# Tuning a minibinder against a bacterial diphosphokinase

The target was bacterial 2-amino-4-hydroxy-6-hydroxymethyldihydropteridine diphosphokinase.

Target sequence: MNEAYVLLGSNIEPEKNILLALSYLEQNFLVYDVSHTWQTKPVGSDAADFLNTAVMIETELDAYTLKERCLCHIEEQLGRVRQKDKNAPRTIDLDIIVFNGEVLDYNLYRYAHLILPFAELLPEYVDPETEKTLIELAEEHIKLNTAKKLKHLAPPV

Starting binder: RRRTPEESREAFADYIIDMFEELEESSGRSLADLFEESPELYEVFAFFAERSPDAAEFFRRRFRR

All structures and outcomes here were computed, and none has been tested in an experiment.

## Trial 1

Three binder mutations came together: Pro5 to Ala, Asp14 to Glu and Leu41 to Gln. Pro5 had rested on the target's Leu30 and Leu41 on its Lys16 and Leu20, while Asp14 had no steady partner.

Predicted association deteriorated sharply, and the starting design stayed. No reliable binding position emerged. Polar glutamine may have suited Leu41's greasy contact poorly, though it was not tested alone.

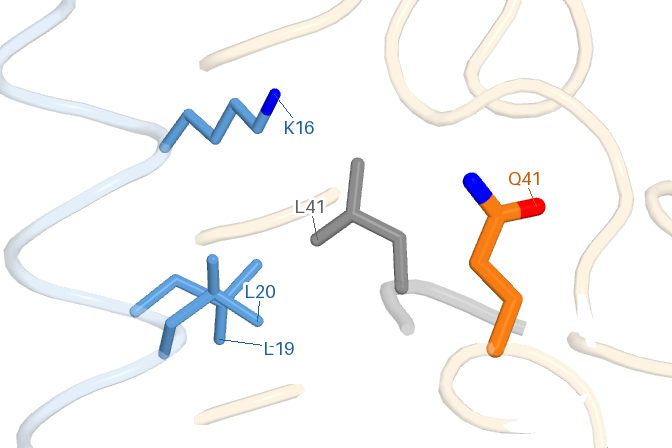
Leu41 to Gln, laid onto the earlier pose near target Lys16, Leu19 and Leu20, with the old side chain gray, the new one orange and target residues blue. Here and below, any dashes link polar atoms that lie close in one sampled model; the text counts only contacts that most of the models share.

## Trial 2

The mutation was Phe12 to His, in the binder's first helix. The phenylalanine had packed against target Leu22, Glu26, Val31 and Val34.

The modelled interaction was disfavoured, and Phe12 remained. Histidine hydrogen-bonded to target Glu26 and the Val31 backbone but lost Leu22. Those bonds probably could not repay the loss of hydrophobic packing.

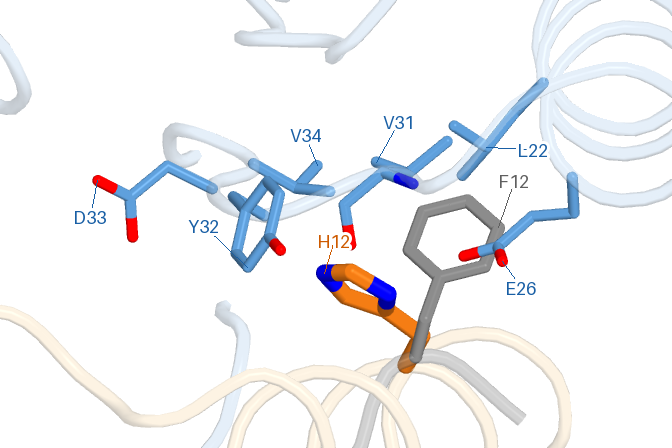
Phe12 to His, with target Leu22, Glu26, Val31 and Val34.

## Trial 3

This trial combined Asp14 to Ser, Glu22 to Phe and Leu41 to Glu. Asp14 had no stable contact, Glu22 grazed target Leu150, Lys151 and His152, and Leu41 lay against target Lys16 and Leu20.

Predicted affinity was far lower, so all three were dropped. The binder could not be placed with confidence. Making Leu41 polar was again a suspect, but not the only one.

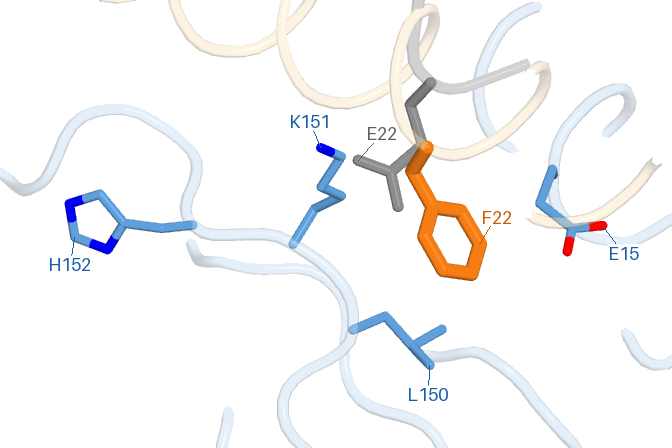
Glu22 to Phe, with target Glu15, Leu150, Lys151 and His152.

## Trial 4

Glu22 to Asp shortened the binder side chain that brushed target Leu150, Lys151 and His152.

Association seemed to improve in the model, and this became the best design so far. Asp22 packed against target Leu153, although binder Arg3 lost its packing on target Pro156. The shorter acid may have fitted more neatly beside this loop.

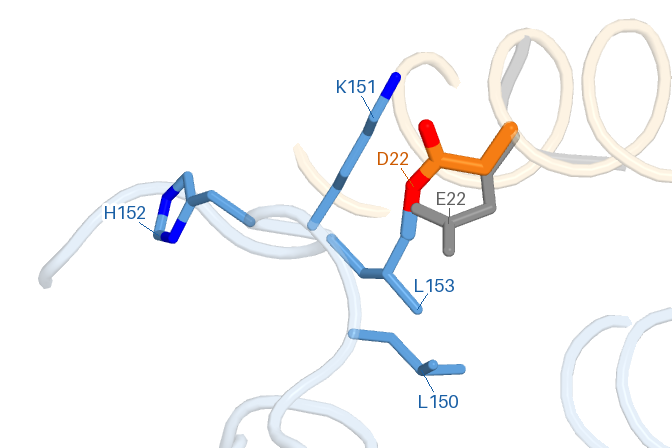
Glu22 to Asp, with target Leu150, Lys151, His152 and Leu153.

## Trial 5

Phe20 to Ile replaced a first-helix ring that leaned on target Leu19.

The predicted interaction was less favourable, and Phe20 stayed. Isoleucine still reached target Leu19, but binder Ile16 lost that contact, and binder Leu41 left target Lys16 and Leu20. Phenylalanine's shape may have helped position its neighbours.

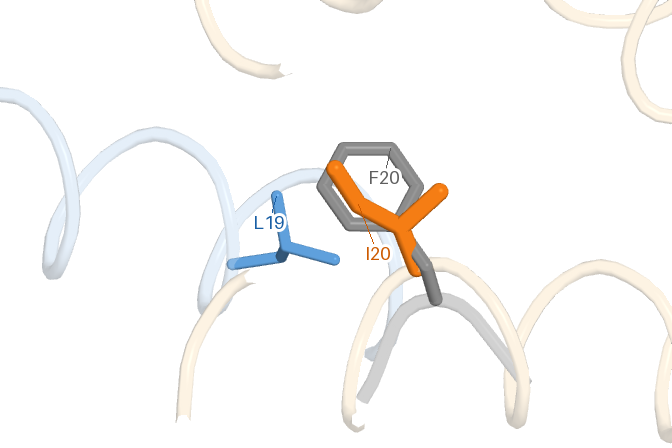
Phe20 to Ile, with target Leu19.

## Trial 6

The mutations were Phe12 to Ser, Met19 to Arg and Phe20 to Trp. On the target, Phe12 had touched Leu22, Glu26 and Val31, Met19 had touched Leu19 and Leu22, and Phe20 had touched Leu19.

Computed affinity was lower, and the set was discarded. The binder shifted. Trp20 added target Leu20 and a hydrogen bond to Ser23, but Ser12 kept only Glu26, and Arg19 traded target Leu22 for Leu153. Uncovering the target's hydrophobic Leu22 may have outweighed the gains.

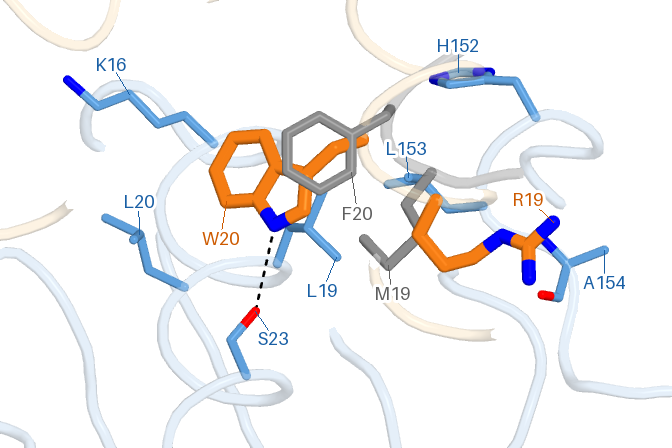
Met19 to Arg and Phe20 to Trp, with target Leu19, Leu20, Ser23 and Leu153.

## Trial 7

Leu23 to Phe enlarged a binder residue that lay against target Glu15 and Lys16.

Modelled association weakened, so Leu23 was kept. Phenylalanine held only Glu15, and binder Tyr15 lost target Leu22 while gaining a hydrogen bond to the Ser35 backbone. The rigid ring may have nudged the helix out of its fit.

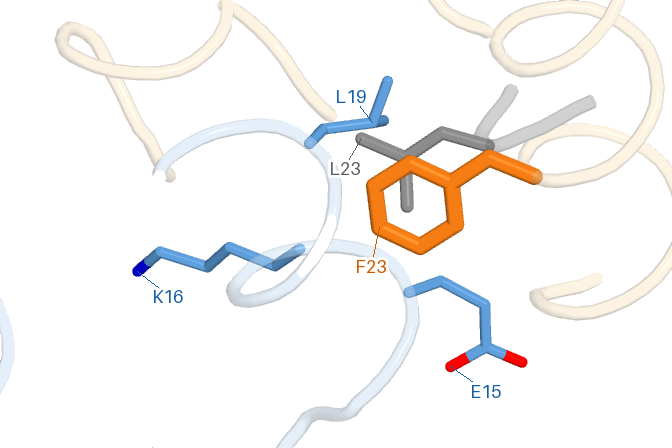
Leu23 to Phe, with target Glu15, Lys16 and Leu19.

## Trial 8

Phe12 to Tyr, Ile16 to Leu and Glu40 to Lys were made together. Phe12 had covered target Leu22, Glu26 and Val31, and Ile16 had met target Leu19. Glu40, in the third helix, had touched target Leu20 and formed a salt bridge with Lys16.

The interaction was predicted to be strongly disfavoured, and none was retained. No dependable pose was found. Lys40 could have repelled target Lys16, but the other mutations may also have hurt.

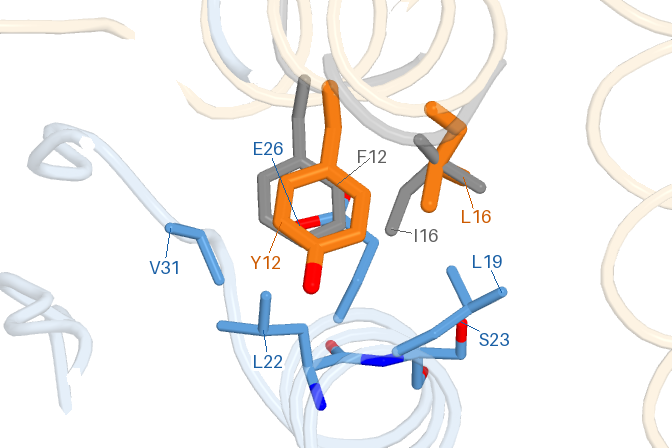
Phe12 to Tyr and Ile16 to Leu, laid onto the earlier pose near target Leu19, Leu22, Glu26 and Val31.

## Trial 9

This variant carried Ile16 to Val, Asp22 to Ser and Phe45 to Leu. Ile16 had contacted target Leu19 and Asp22 target Leu153, while Phe45 had no consistent partner there.

Expected affinity fell, leaving the best design so far unchanged. Val16 kept its contact and Leu45 gained none, but Ser22 only skimmed target Glu15 and Leu150. Binder Met19, Val44 and Phe48 also lost some packing, which new polar contacts elsewhere apparently did not offset.

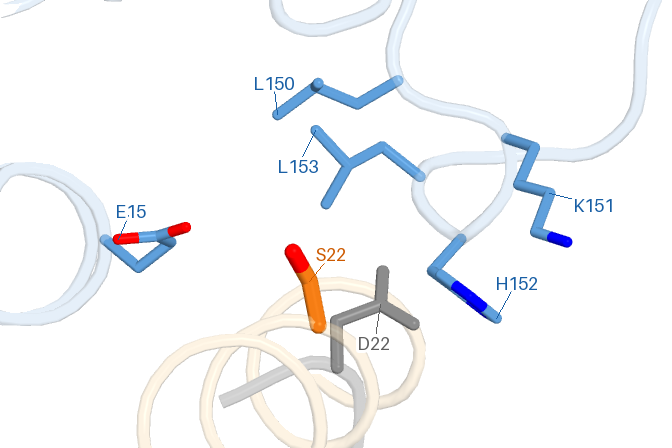
Asp22 to Ser, with target Glu15, Leu150 and Leu153.

## Trial 10

The mutations were Tyr15 to Met, Glu40 to Thr and Val44 to Tyr. Tyr15 had spanned target Leu22, Val34, Leu153, Ala154 and Pro155. Glu40 had paired with target Lys16 and touched Leu20, and Val44 had sat on target Leu20 and Ser23.

Association seemed to deteriorate greatly in the prediction, and the variant was set aside. Its placement was too uncertain to read contacts. The missing salt bridge and crowding by Tyr44 were both plausible causes.

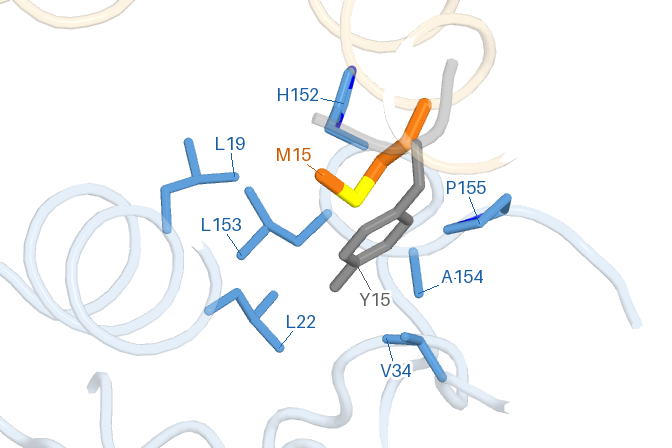
Tyr15 to Met, with target Leu22, Val34, Leu153, Ala154 and Pro155.

## Trial 11

Arg9 to Gln changed a first-helix residue that packed against target Leu30.

The computed interaction was much less favourable, so Arg9 stayed. Glutamine merely brushed target Glu26, while binder Ile16 lost target Leu19 and binder Val44 moved from Leu20 to Leu19. Arginine's reach may have steadied the helix, though these contacts hardly explained so large a drop.

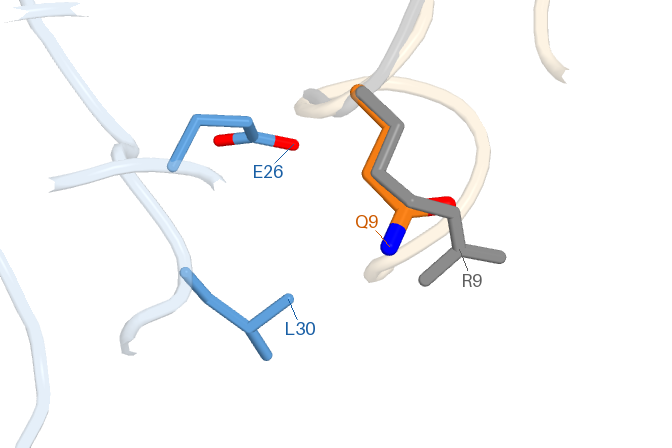
Arg9 to Gln, with target Glu26 and Leu30.

## Trial 12

Phe12 to His was tried again, now in the design carrying Asp22. Here the phenylalanine had contacted target Leu22, Glu26 and Val31.

Predicted affinity was far lower, and histidine was again passed over. This time no convincing pose formed. Both histidine trials suggested that this patch preferred a nonpolar side chain.

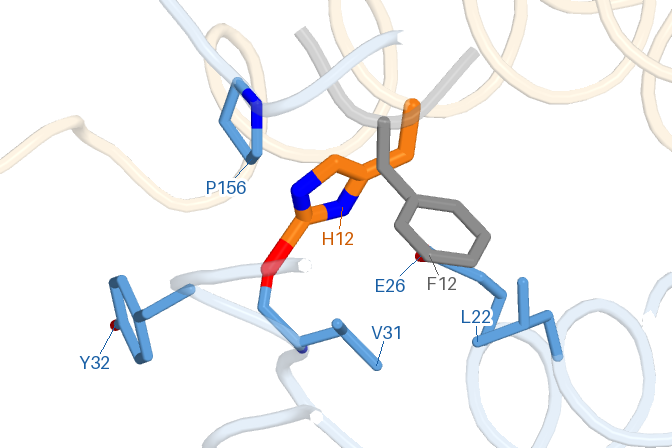
Phe12 to His, with target Leu22, Glu26 and Val31.

## Trial 13

Leu41 to Lys altered the third-helix residue resting on target Lys16 and Leu20.

Modelled association deteriorated steeply, and Leu41 remained. Lysine made no lasting contact; binder Phe35 took over the packing, and the backbone of binder Leu34 hydrogen-bonded to target Lys16. Like charges might have contributed, but glutamine and glutamate had also appeared in poor variants, so lost hydrophobic character was the simpler inference.

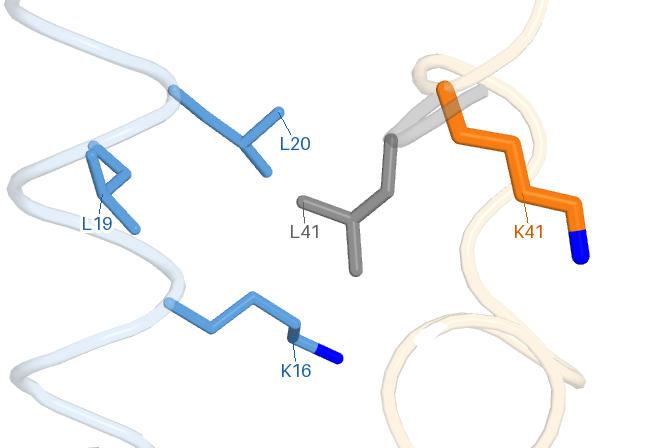
Leu41 to Lys, with target Lys16, Leu19 and Leu20.

## Trial 14

This trial joined Arg3 to Ile, Tyr15 to Phe and Asp18 to Leu. Arg3, in the binder's opening loop, had hydrogen-bonded to the backbone of target Pro156. Tyr15 had touched target Leu22, Val34 and Leu153 through Pro155, and Asp18 had touched Leu153.

The predicted interaction was disfavoured, and none was carried forward. Ile3 only grazed target Tyr32 and Val157, Phe15 lost Pro155, and Leu18 found no steady partner. Added hydrophobicity seemed to bring no useful packing at these positions.

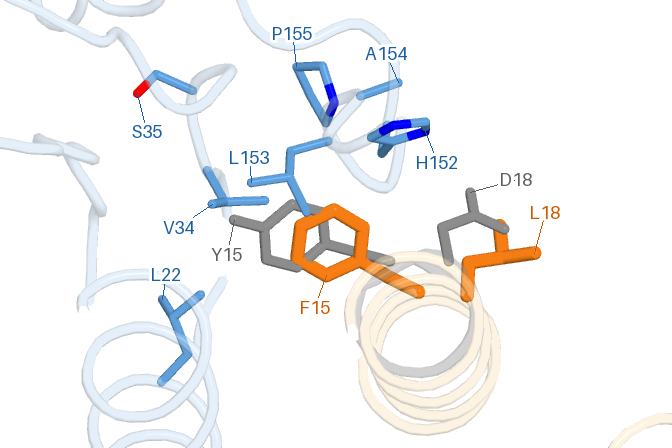
Tyr15 to Phe and Asp18 to Leu, with target Leu22, Val34, Leu153 and Pro155.

## Trial 15

The mutations were Ala11 to Glu, Glu25 to Phe and Ser38 to Lys. Ala11 had no regular target contact, Glu25 had formed a salt bridge with target Lys151, and Ser38, in a loop, had lightly touched target Lys16.

Computed affinity dropped sharply, and the set was dropped too. No trustworthy pose resulted. Removing a salt bridge and placing a positive charge near Lys16 could each have been costly.

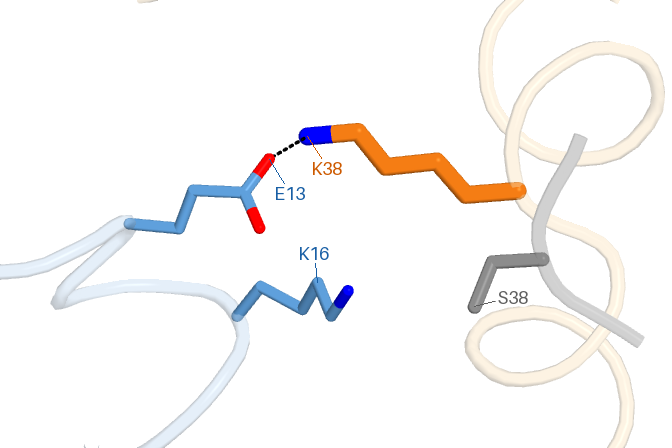
Ser38 to Lys, with target Glu13 and Lys16.

## Trial 16

Tyr15 to Arg, Ile16 to Val and Met19 to Leu all fell in the first helix. On the target, Tyr15 had covered Leu22, Val34 and Leu153 through Pro155, Ile16 had met Leu19, and Met19 had met Leu19 and Leu22.

Predicted association improved greatly, making this the best design so far. The binder settled into a shifted position. Arg15 lay along target Val34, Ser35 and His36, hydrogen-bonding to His36. Val16 kept its contact, and the binder's new Leu19 nestled among target Glu15, Ile18, Leu19 and Thr37. Binder Arg3 also gained a salt bridge with target Asp33.

Arginine's long chain and polar tip plausibly suited that partly polar surface, while leucine filled a hydrophobic spot. No mutation could be credited alone.

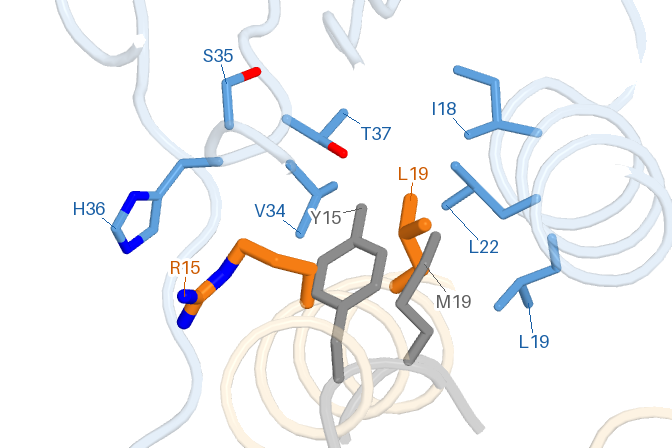
Tyr15 to Arg and Met19 to Leu, with target Ile18, Leu19, Val34, Ser35, His36 and Thr37.

## Trial 17

Ser26 to Phe replaced a binder side chain that hydrogen-bonded to target Glu15.

The modelled interaction was heavily disfavoured, so Ser26 stayed. Phenylalanine scarcely reached Glu15, and binder Ile17 and Asp18 lost contacts with target His152 and Leu150. A bulky ring unable to make serine's hydrogen bond probably loosened this part of the interface.

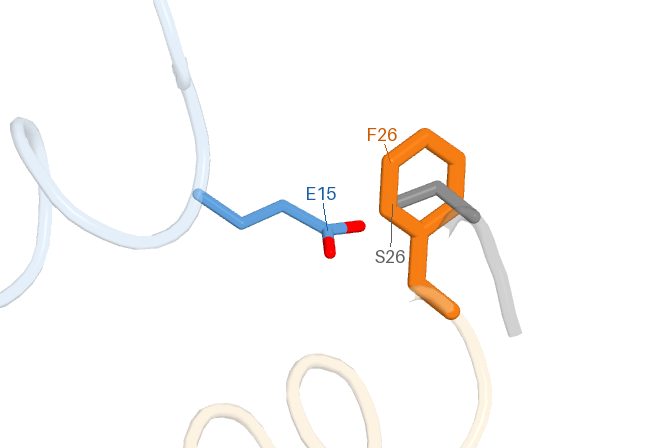
Ser26 to Phe, with target Glu15.

## Trial 18

This variant combined Phe12 to Leu, Asp18 to Glu and Asp54 to Ser. Phe12 had packed against target Leu22, Glu26, Val31 and Val34. Asp18 had touched target Leu150 and Lys151 and hydrogen-bonded to the His152 backbone. Asp54, in the fourth helix, had no stable contact.

Predicted affinity was higher, and this became the best design so far. Leu12 kept the ring's partners, Glu18 rested on target His152 and Leu153, and Ser54 stayed out of contact. Binder Arg3 gained packing and a backbone hydrogen bond with target Tyr32, while Arg15 lost its bond to target His36. Leucine apparently preserved the hydrophobic fit, but the source of the gain was not isolated.

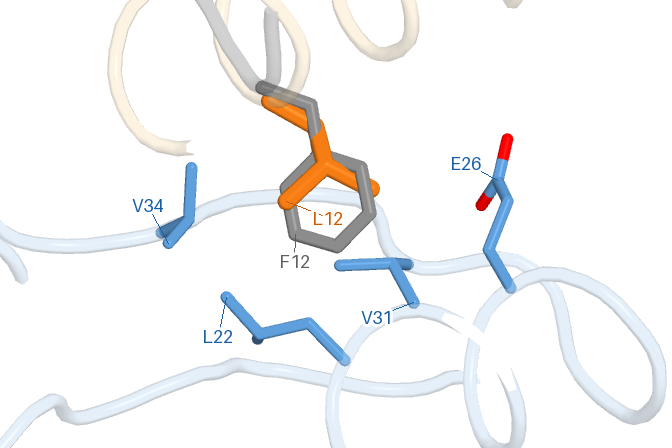
Phe12 to Leu, with target Leu22, Glu26, Val31 and Val34.

## Trial 19

Phe47 to Met changed a third-helix residue lying on target Glu26 and Gln27.

Association seemed to hold in the model, and Phe47 was kept. Methionine retained both partners and added target Ser23, suggesting that this site did not require a ring.

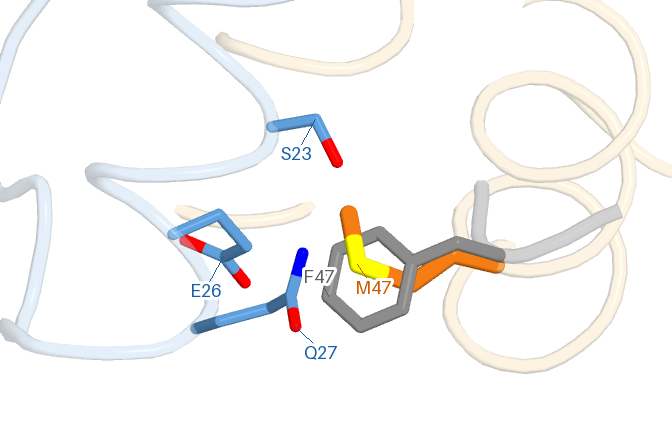
Phe47 to Met, with target Ser23, Glu26 and Gln27.

## What the target wants

The best design overall came from trial 18, with predicted binding far better than the start's and a confidently modelled interface. It carried Phe12 to Leu, Tyr15 to Arg, Ile16 to Val, Asp18 to Glu, Met19 to Leu, Glu22 to Asp and Asp54 to Ser.

Final binder: RRRTPEESREALADRVIELFEDLEESSGRSLADLFEESPELYEVFAFFAERSPSAAEFFRRRFRR

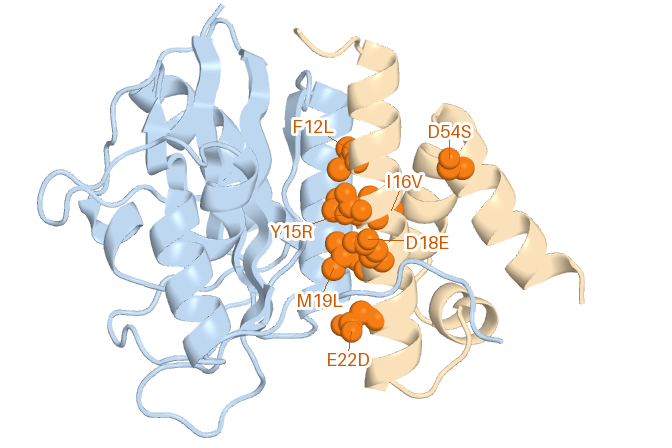
The final complex, with the target pale blue, the binder pale orange and side chains that differ from the start as orange spheres.

The predictions favoured hydrophobic cover for the target helix bearing Leu19, Leu20 and Leu22. Binder Leu12, Val16, Leu19, Phe20, Leu41 and Val44 supplied it, with Leu12 also reaching target Val31 and Val34. Position 47 accepted either phenylalanine or methionine.

Around that core, the favoured design used polar side chains. Binder Arg15 lay along target Val34 to His36, Ser26 hydrogen-bonded to target Glu15, and Glu18 and Asp22 met the target loop around His152. Salt bridges joined binder Arg2, Arg3, Glu40 and Arg51 to target Glu58, Asp33, Lys16 and Glu26, respectively, though none was tested alone.

The predictions argued against polar residues at binder positions 12 and 41, phenylalanine at 23 or 26, isoleucine at 20 and glutamine at 9. With less certainty, since those mutations came in groups, they also discouraged removing Glu40 or adding positive charge near the target's Lys16.